Engineer: The target is AP complex subunit sigma: MMLFMLLFSRQGKLRLQKWYMAYPDKVKKKITRELVTTILARKPKMCSFLEWKDCKIVYKRYASLYFCCAIEQNDNELLTLEIIHRYVELLDKYFGSVCELDIIFNFEKAYFILDELLIGGEIQETSKKNVLKAIASQDLLQEDEAVEGTLRDIGLL

The starting nanobody, numbered sequentially along its chain, is: QVQLQESGGGLVQAGGSLRLSCAVSGSITTIEGMGWYRQAPGKQREFVASISSDGYTNYRDSVKGRFTISRDNAKNTVYLQMNSLKPEDTAVYYCNAIIDDPVDPMFHHIYWGQGTQVTVSS

Predicted structure:
Amino acid sequence: MMLFMLLFSRQGKLRLQKWYMAYPDKVKKKITRELVTTILARKPKMCSFLEWKDCKIVYKRYASLYFCCAIEQNDNELLTLEIIHRYVELLDKYFGSVCELDIIFNFEKAYFILDELLIGGEIQETSKKNVLKAIASQDLLQEDEAVEGTLRDIGLL
Amino acid sequence: QVQLQESGGGLVQAGGSLRLSCAVSGSITTIEGMGWYRQAPGKQREFVASISSDGYTNYRDSVKGRFTISRDNAKNTVYLQMNSLKPEDTAVYYCNAIIDDPVDPMFHHIYWGQGTQVTVSS
């Protein structure tokens, strides 16, 4: 089970956060500060995996963004890395690039893409065609400010 | 408190031009970027243009070559020059700003303006 996913810049600025476990806001901020600091301090040649507290961390940098997932000890790190690669491919297909600005100014769409890929921390859909089709349908519906606003408040203080 | 105020909207004939302005005031830390969105009646809000703190710009495909986003950092103001306007550009235009949290700049807040009406008649 994936516990959470964080996207952050090389400068340590949080750009997206998805939490699959219920944590208090203070705990989420502490986790974020510790992980961002730890990952940014690692040398470029260090592997994409690390042990952190009671979980495993899988991270990868694509362009200016770090993609960081926390998974349970019994979960598959290589599958988690494939989820990161798939998410990057979907963002690139939808936005034409994977950059910080696209995430910030299109955060609702970035969250929607992630939610098509994962529900409750479990893999749901891996077909790019099917995910892009769902995204196109969502463009006709509307943004869900109530739910996304709550999640943004936790991470977008 | 951070406030965003749009201005420059109005009624214009197709092929005309308008310049929108959005000024940020209040307790402002670092502005990481500003942008413009629009919402037509019965439609979802859509991205129009954005500009980062270092001047990097993005545009919606349907406005590229017609709209230009620019900024004046000294005034904390963003502008949207809209040329060759079409009836389909009719919408309420909203600006937003992405501003660092005053206590911890690892985090940010997104602030929205109230919107300004742009109406393009045929």

Analyst: Every structure and binding effect discussed here is a computed prediction, not a measurement.

Engineer: The first trial changes binder Ile98, which rests against target Ile104 and Phe105, to Phe. What happens to predicted binding?

Analyst: It likely stays put, so Ile98 remains. The ring reaches the same two residues, but the pose shifts, breaking binder Arg45's salt bridge and binder His108's hydrogen bond. Extra bulk seems to bring no net benefit.

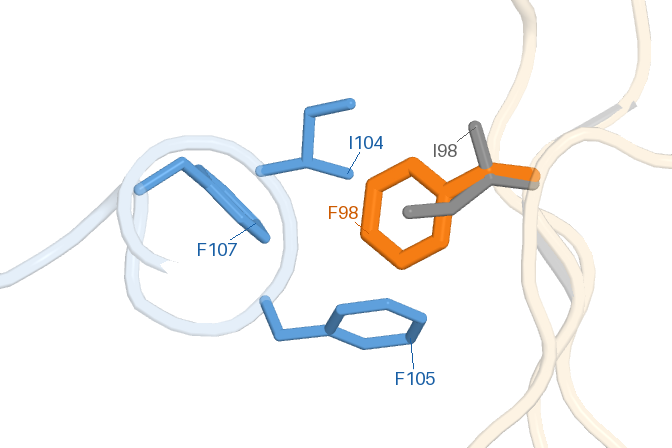
Ile98 to Phe beside target Ile104, Phe105 and Phe107, with the old side chain gray, the new one orange and target residues blue. Here and below, any dashes link polar atoms that lie close in one sampled model; the text follows the consensus of the predictions, so the two can differ.

Engineer: Binder Ser50 touches target Phe105, while binder His108 contacts target Arg15 and hydrogen-bonds to the target's Leu14 backbone. How would Ser50 to Ile plus His108 to Val change the interaction?

Analyst: They would likely weaken it, so neither is kept. No reliable pose emerges to explain why or to single out either substitution.

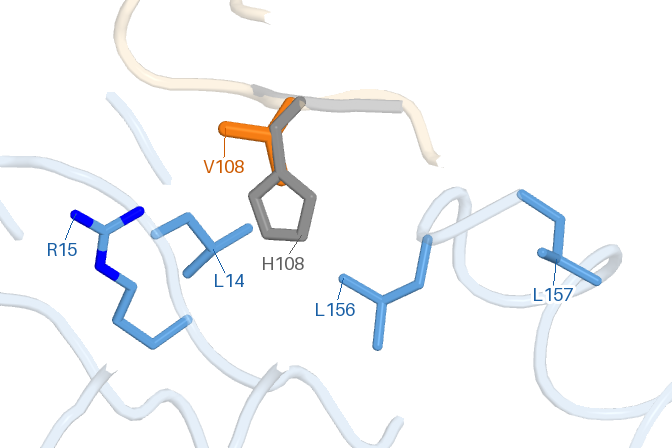
His108 to Val near target Leu14 and Arg15.

Engineer: Binder Asp104 forms a salt bridge with target Arg33. Claim: Asp104 to Tyr is predicted to outbind the running best. Agree or disagree?

Analyst: Disagree; predicted binding is far worse, and Asp104 stays. The new pose is uncertain, but losing the negative charge opposite that arginine is a plausible cause.

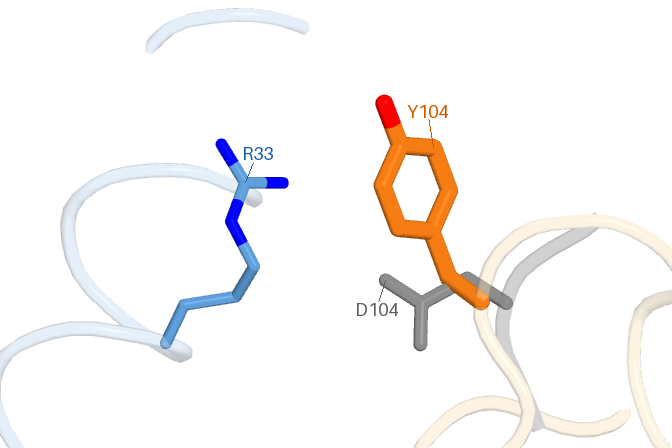
Asp104 to Tyr beside target Arg33.

Engineer: In the binder's CDR2, Tyr56 has no consistent contact and Asn58 grazes target Asp102. Would Tyr56 to Ser with Asn58 to Arg count as affinity-maturing?

Analyst: Yes, predicted affinity improves, making this the running best. Ser56 finds no steady partner, while Arg58 lies against target Asp102 and forms a salt bridge with it. The charge pairing may help, but the two substitutions share the result.

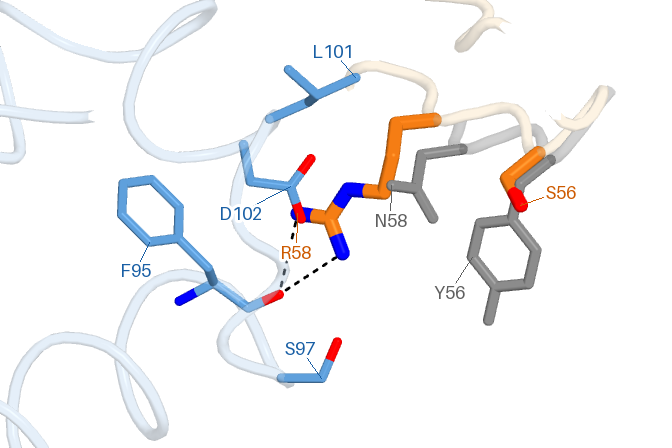
Asn58 to Arg and Tyr56 to Ser near target Ser97, Leu101 and Asp102.

Engineer: Binder Met106, in CDR3, touches target Thr32, Arg33 and Val36 and bonds backbone to backbone with target Leu14. What happens to binding with Met106 to Ile?

Analyst: It likely goes up, and Ile106 is carried forward. It keeps the backbone hydrogen bond and touches target Arg33, against which binder Asp104 now also settles. A shorter, beta-branched side chain may favor the extended backbone shape that such bonding needs.

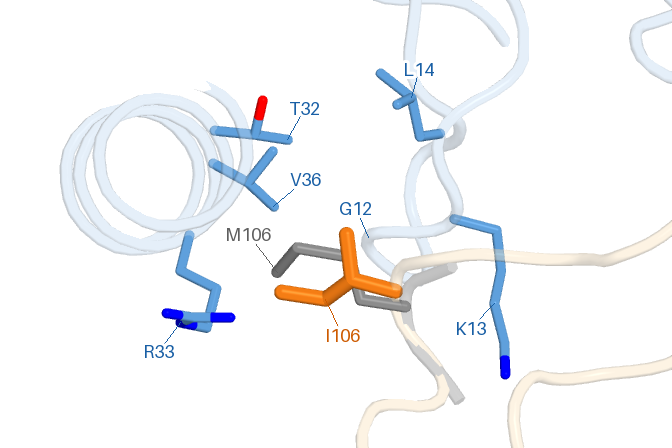
Met106 to Ile among target Leu14, Thr32, Arg33 and Val36.

Engineer: Binder His108 now touches target Ile104 and still bonds to the target's Leu14 backbone. How would His108 to Phe change the interaction?

Analyst: It is predicted to weaken it greatly, so His108 stays. Phenylalanine contacts target Leu14, Arg15 and Ile104, but its ring cannot make the hydrogen bond, which probably matters more. Binder Asp104 also loses its close packing with target Arg33.

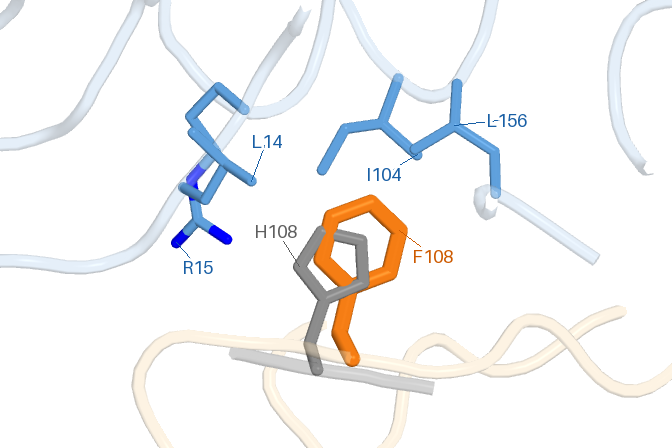
His108 to Phe near target Leu14, Arg15 and Ile104.

Engineer: Binder Asn96, at the base of CDR3, only brushes target Phe105. Claim: Asn96 to Met gives a better predicted binder. Agree or disagree?

Analyst: Agree, it is predicted to bind better and becomes the running best. Methionine settles against that ring, plausibly a better partner than a polar amide. The gain comes although binder Glu32 loses its salt bridge to target Lys13, and binder Asp104 its packing with target Arg33.

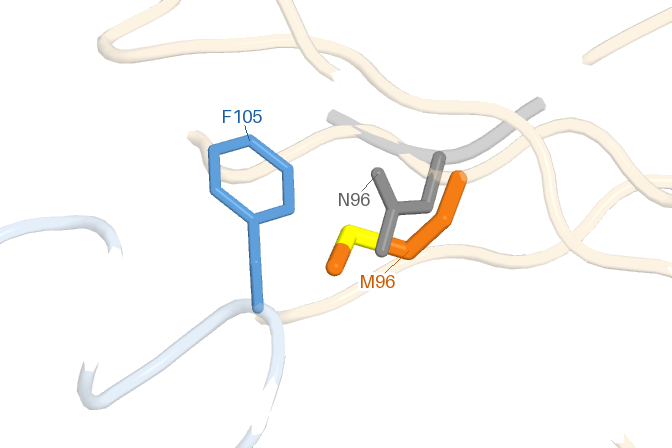
Asn96 to Met beside target Phe105.

Engineer: Binder Arg58 now hydrogen-bonds to target Ser97 as well as pairing with target Asp102. Would reverting Arg58 to Asn mature affinity?

Analyst: No, predicted affinity stays about flat, and Arg58 is retained. Asparagine hydrogen-bonds to target Asp102, which apparently serves about as well. That cautions against crediting the earlier CDR2 gain to the salt bridge alone.

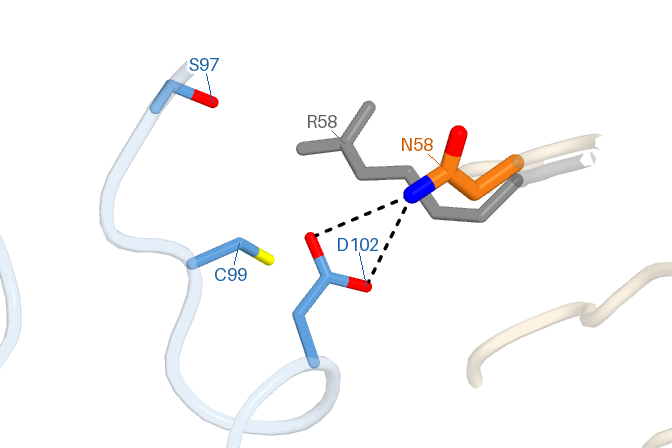
Arg58 to Asn near target Ser97, Cys99 and Asp102.

Engineer: This trial combines binder Thr29 to Ser, Met34 to Phe, Ser56 to Arg and Ile106 to Val. Thr29 and Ser56 lack stable contacts, Met34 skims target Phe105, and Ile106 engages target Leu14 and Arg33. What happens to binding?

Analyst: It likely goes up, and all four join the running best. Ser29 still has no steady partner, and Phe34 only skims the same ring. Arg56 reaches target Cys99, while Val106 keeps just the backbone bond. The added contact or the compact valine may help, but neither is isolated.

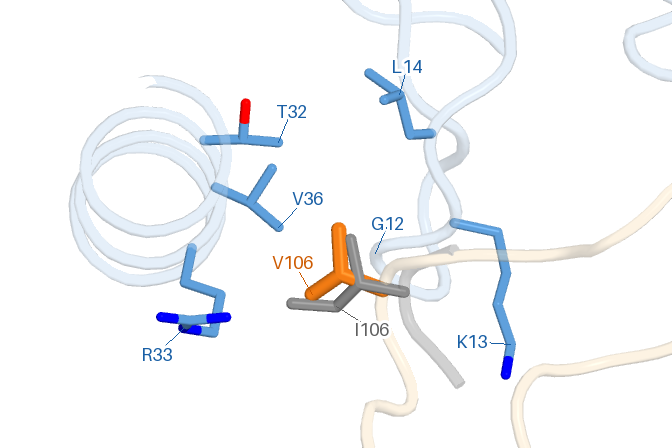
Ile106 to Val among target Leu14, Thr32, Arg33 and Val36.

Engineer: Binder Gly35 grazes target Phe105, binder Ser50 and Ile98 lie against it, and binder Val106 bonds to target Leu14. How would Gly35 to Met, Ser50 to Leu, Ile98 to Leu and Val106 to Tyr change the interaction?

Analyst: They are expected to weaken it sharply, and none is kept. There is no trustworthy pose. Three positions gain bulk, so crowding is possible, but that is conjecture.

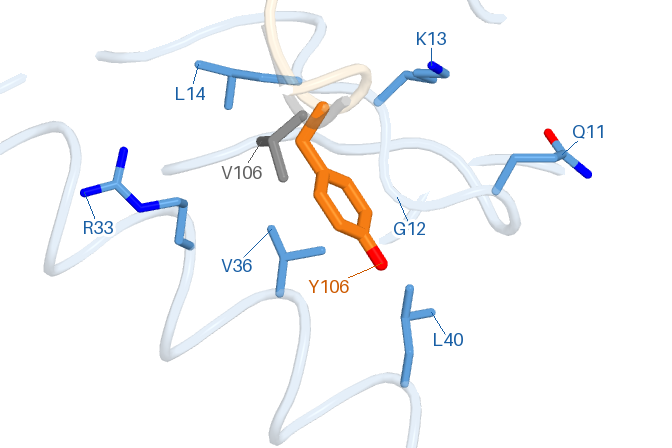
Val106 to Tyr, laid onto the earlier design's pose, near target Leu14, Arg33 and Val36.

Engineer: Take binder Phe34 to Met, Met96 to Asn, Val106 to Met and His109 to Asn. Phe34 brushes target Phe105, Met96 presses against it, Val106 bonds to target Leu14, and His109 has no regular partner. Claim: this variant has better predicted binding. Agree or disagree?

Analyst: Disagree; predicted binding is far worse, so the running best stands. Met34 and Asn96 hardly reach target Phe105, though binder Tyr37 now leans on it, and Asn109 adds no steady contact. Met106 keeps the backbone bond and regains target Thr32, Arg33 and Val36. Undoing the earlier gains at 96 and 106 is a likely cause.

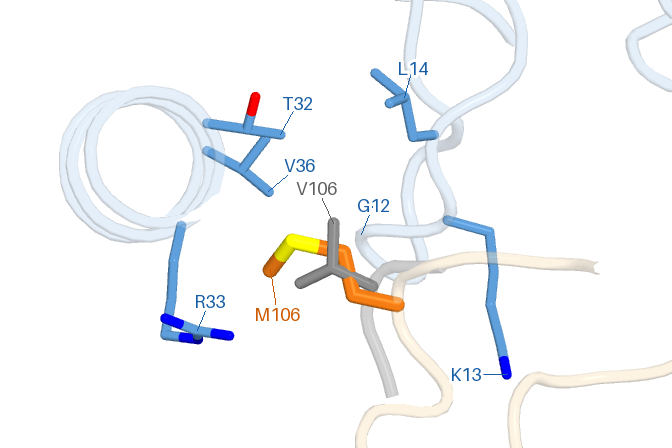
Val106 to Met among target Leu14, Thr32, Arg33 and Val36.

Engineer: Binder Pro105 hydrogen-bonds through its backbone to target Lys13, binder Val106 and His108 bond to target Leu14, and binder Phe107 touches target Leu14, Lys29 and Thr32. Would Pro105 to Tyr, Val106 to Leu, Phe107 to Gln and His108 to Gln mature affinity?

Analyst: No, they severely erode predicted affinity and are dropped. Tyr105 and Gln108 preserve their hydrogen bonds, with Gln108 now touching target Leu156. Leu106 meets target Gly12 and Arg33 but loses its backbone bond, and Gln107 merely grazes target Lys29. Losing that bond and the aromatic packing may both contribute.

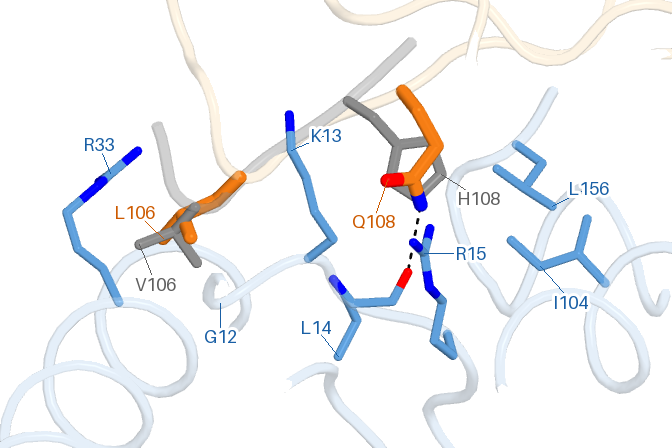
Val106 to Leu and His108 to Gln near target Gly12, Leu14, Arg33 and Leu156.

Engineer: Given binder Pro105's bond to target Lys13, what happens to binding with Pro105 to Ile alone?

Analyst: It likely stays put, and proline remains. Isoleucine makes the same backbone bond, which presumably depends little on the side chain.

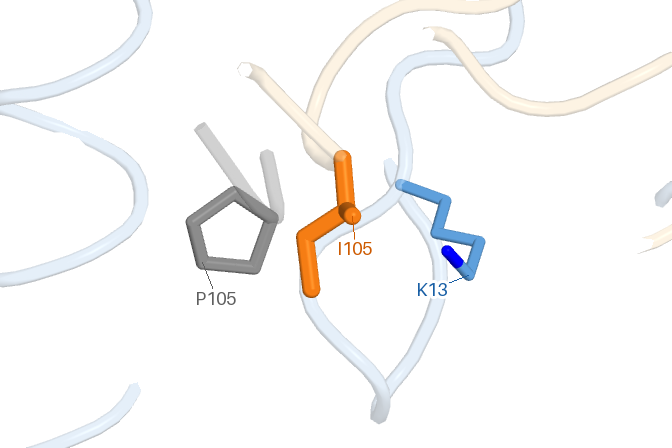
Pro105 to Ile beside target Lys13.

Engineer: Binder Ser50 sits against target Phe105. How would Ser50 to Arg change the interaction?

Analyst: It would likely weaken it, so serine stays. Arginine keeps that contact and adds a salt bridge to target Asp102, but binder Arg56 and Arg58 lose their packing against target Cys99 and Asp102, respectively. A third long, positive side chain may displace its neighbors.

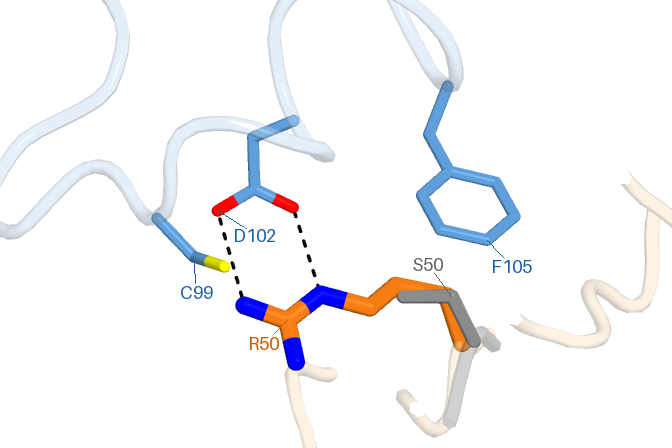
Ser50 to Arg near target Cys99, Asp102 and Phe105.

Engineer: Binder His108 bonds to the target's Leu14 backbone and touches target Ile104. Claim: His108 to Glu improves predicted binding. Agree or disagree?

Analyst: Disagree; it is predicted to bind worse, and histidine stays. Glutamate still touches target Ile104 and gains a salt bridge with target Arg15, which apparently fails to repay the lost hydrogen bond.

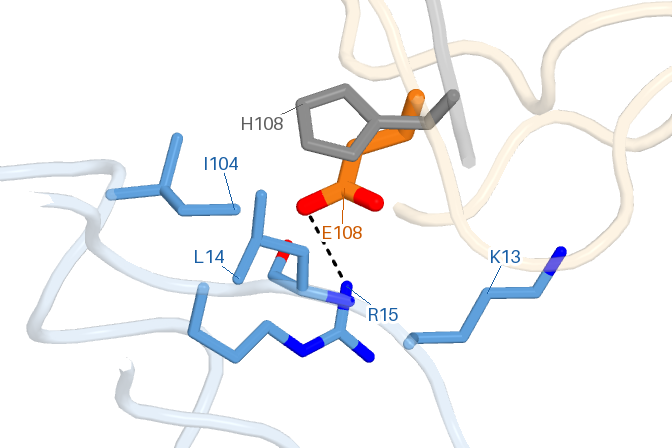
His108 to Glu near target Leu14, Arg15 and Ile104.

Engineer: Which design is best overall?

Analyst: The one carrying Thr29 to Ser, Met34 to Phe, Tyr56 to Arg, Asn58 to Arg, Asn96 to Met and Met106 to Val. Its interface is confidently modelled, and it is predicted to bind far better than the start: QVQLQESGGGLVQAGGSLRLSCAVSGSISTIEGFGWYRQAPGKQREFVASISSDGRTRYRDSVKGRFTISRDNAKNTVYLQMNSLKPEDTAVYYCMAIIDDPVDPVFHHIYWGQGTQVTVSS

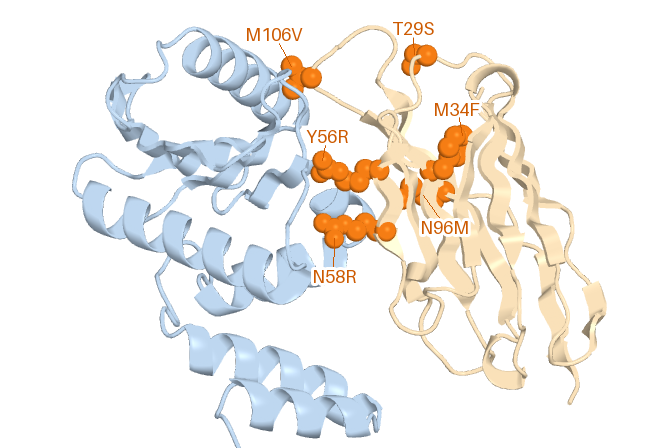
The final complex, with the target pale blue, the binder pale orange and side chains that differ from the start as orange spheres.

Engineer: What does this target want from a binder?

Analyst: The predictions favor nonpolar cover for target Ile104 and Phe105, supplied by binder Phe47, Met96, Ile98 and Ile110, with a small serine at 50. They favor two hydrogen bonds to the target's Leu14 backbone, one from binder His108 and one from the backbone of a compact, beta-branched valine or isoleucine at 106, with aromatic binder Phe107 between them. Acidic binder Glu32, Asp100 and Asp104 meet target Arg15, Lys13 and Arg33, though only Asp104 is tested. Binder positions 58 and 105 appear more tolerant.

The predictions disfavor giving up the binder's Asp104 or His108, enlarging Ser50, or putting long or bulky residues at 106, and they do not reward a new salt bridge that costs existing contacts.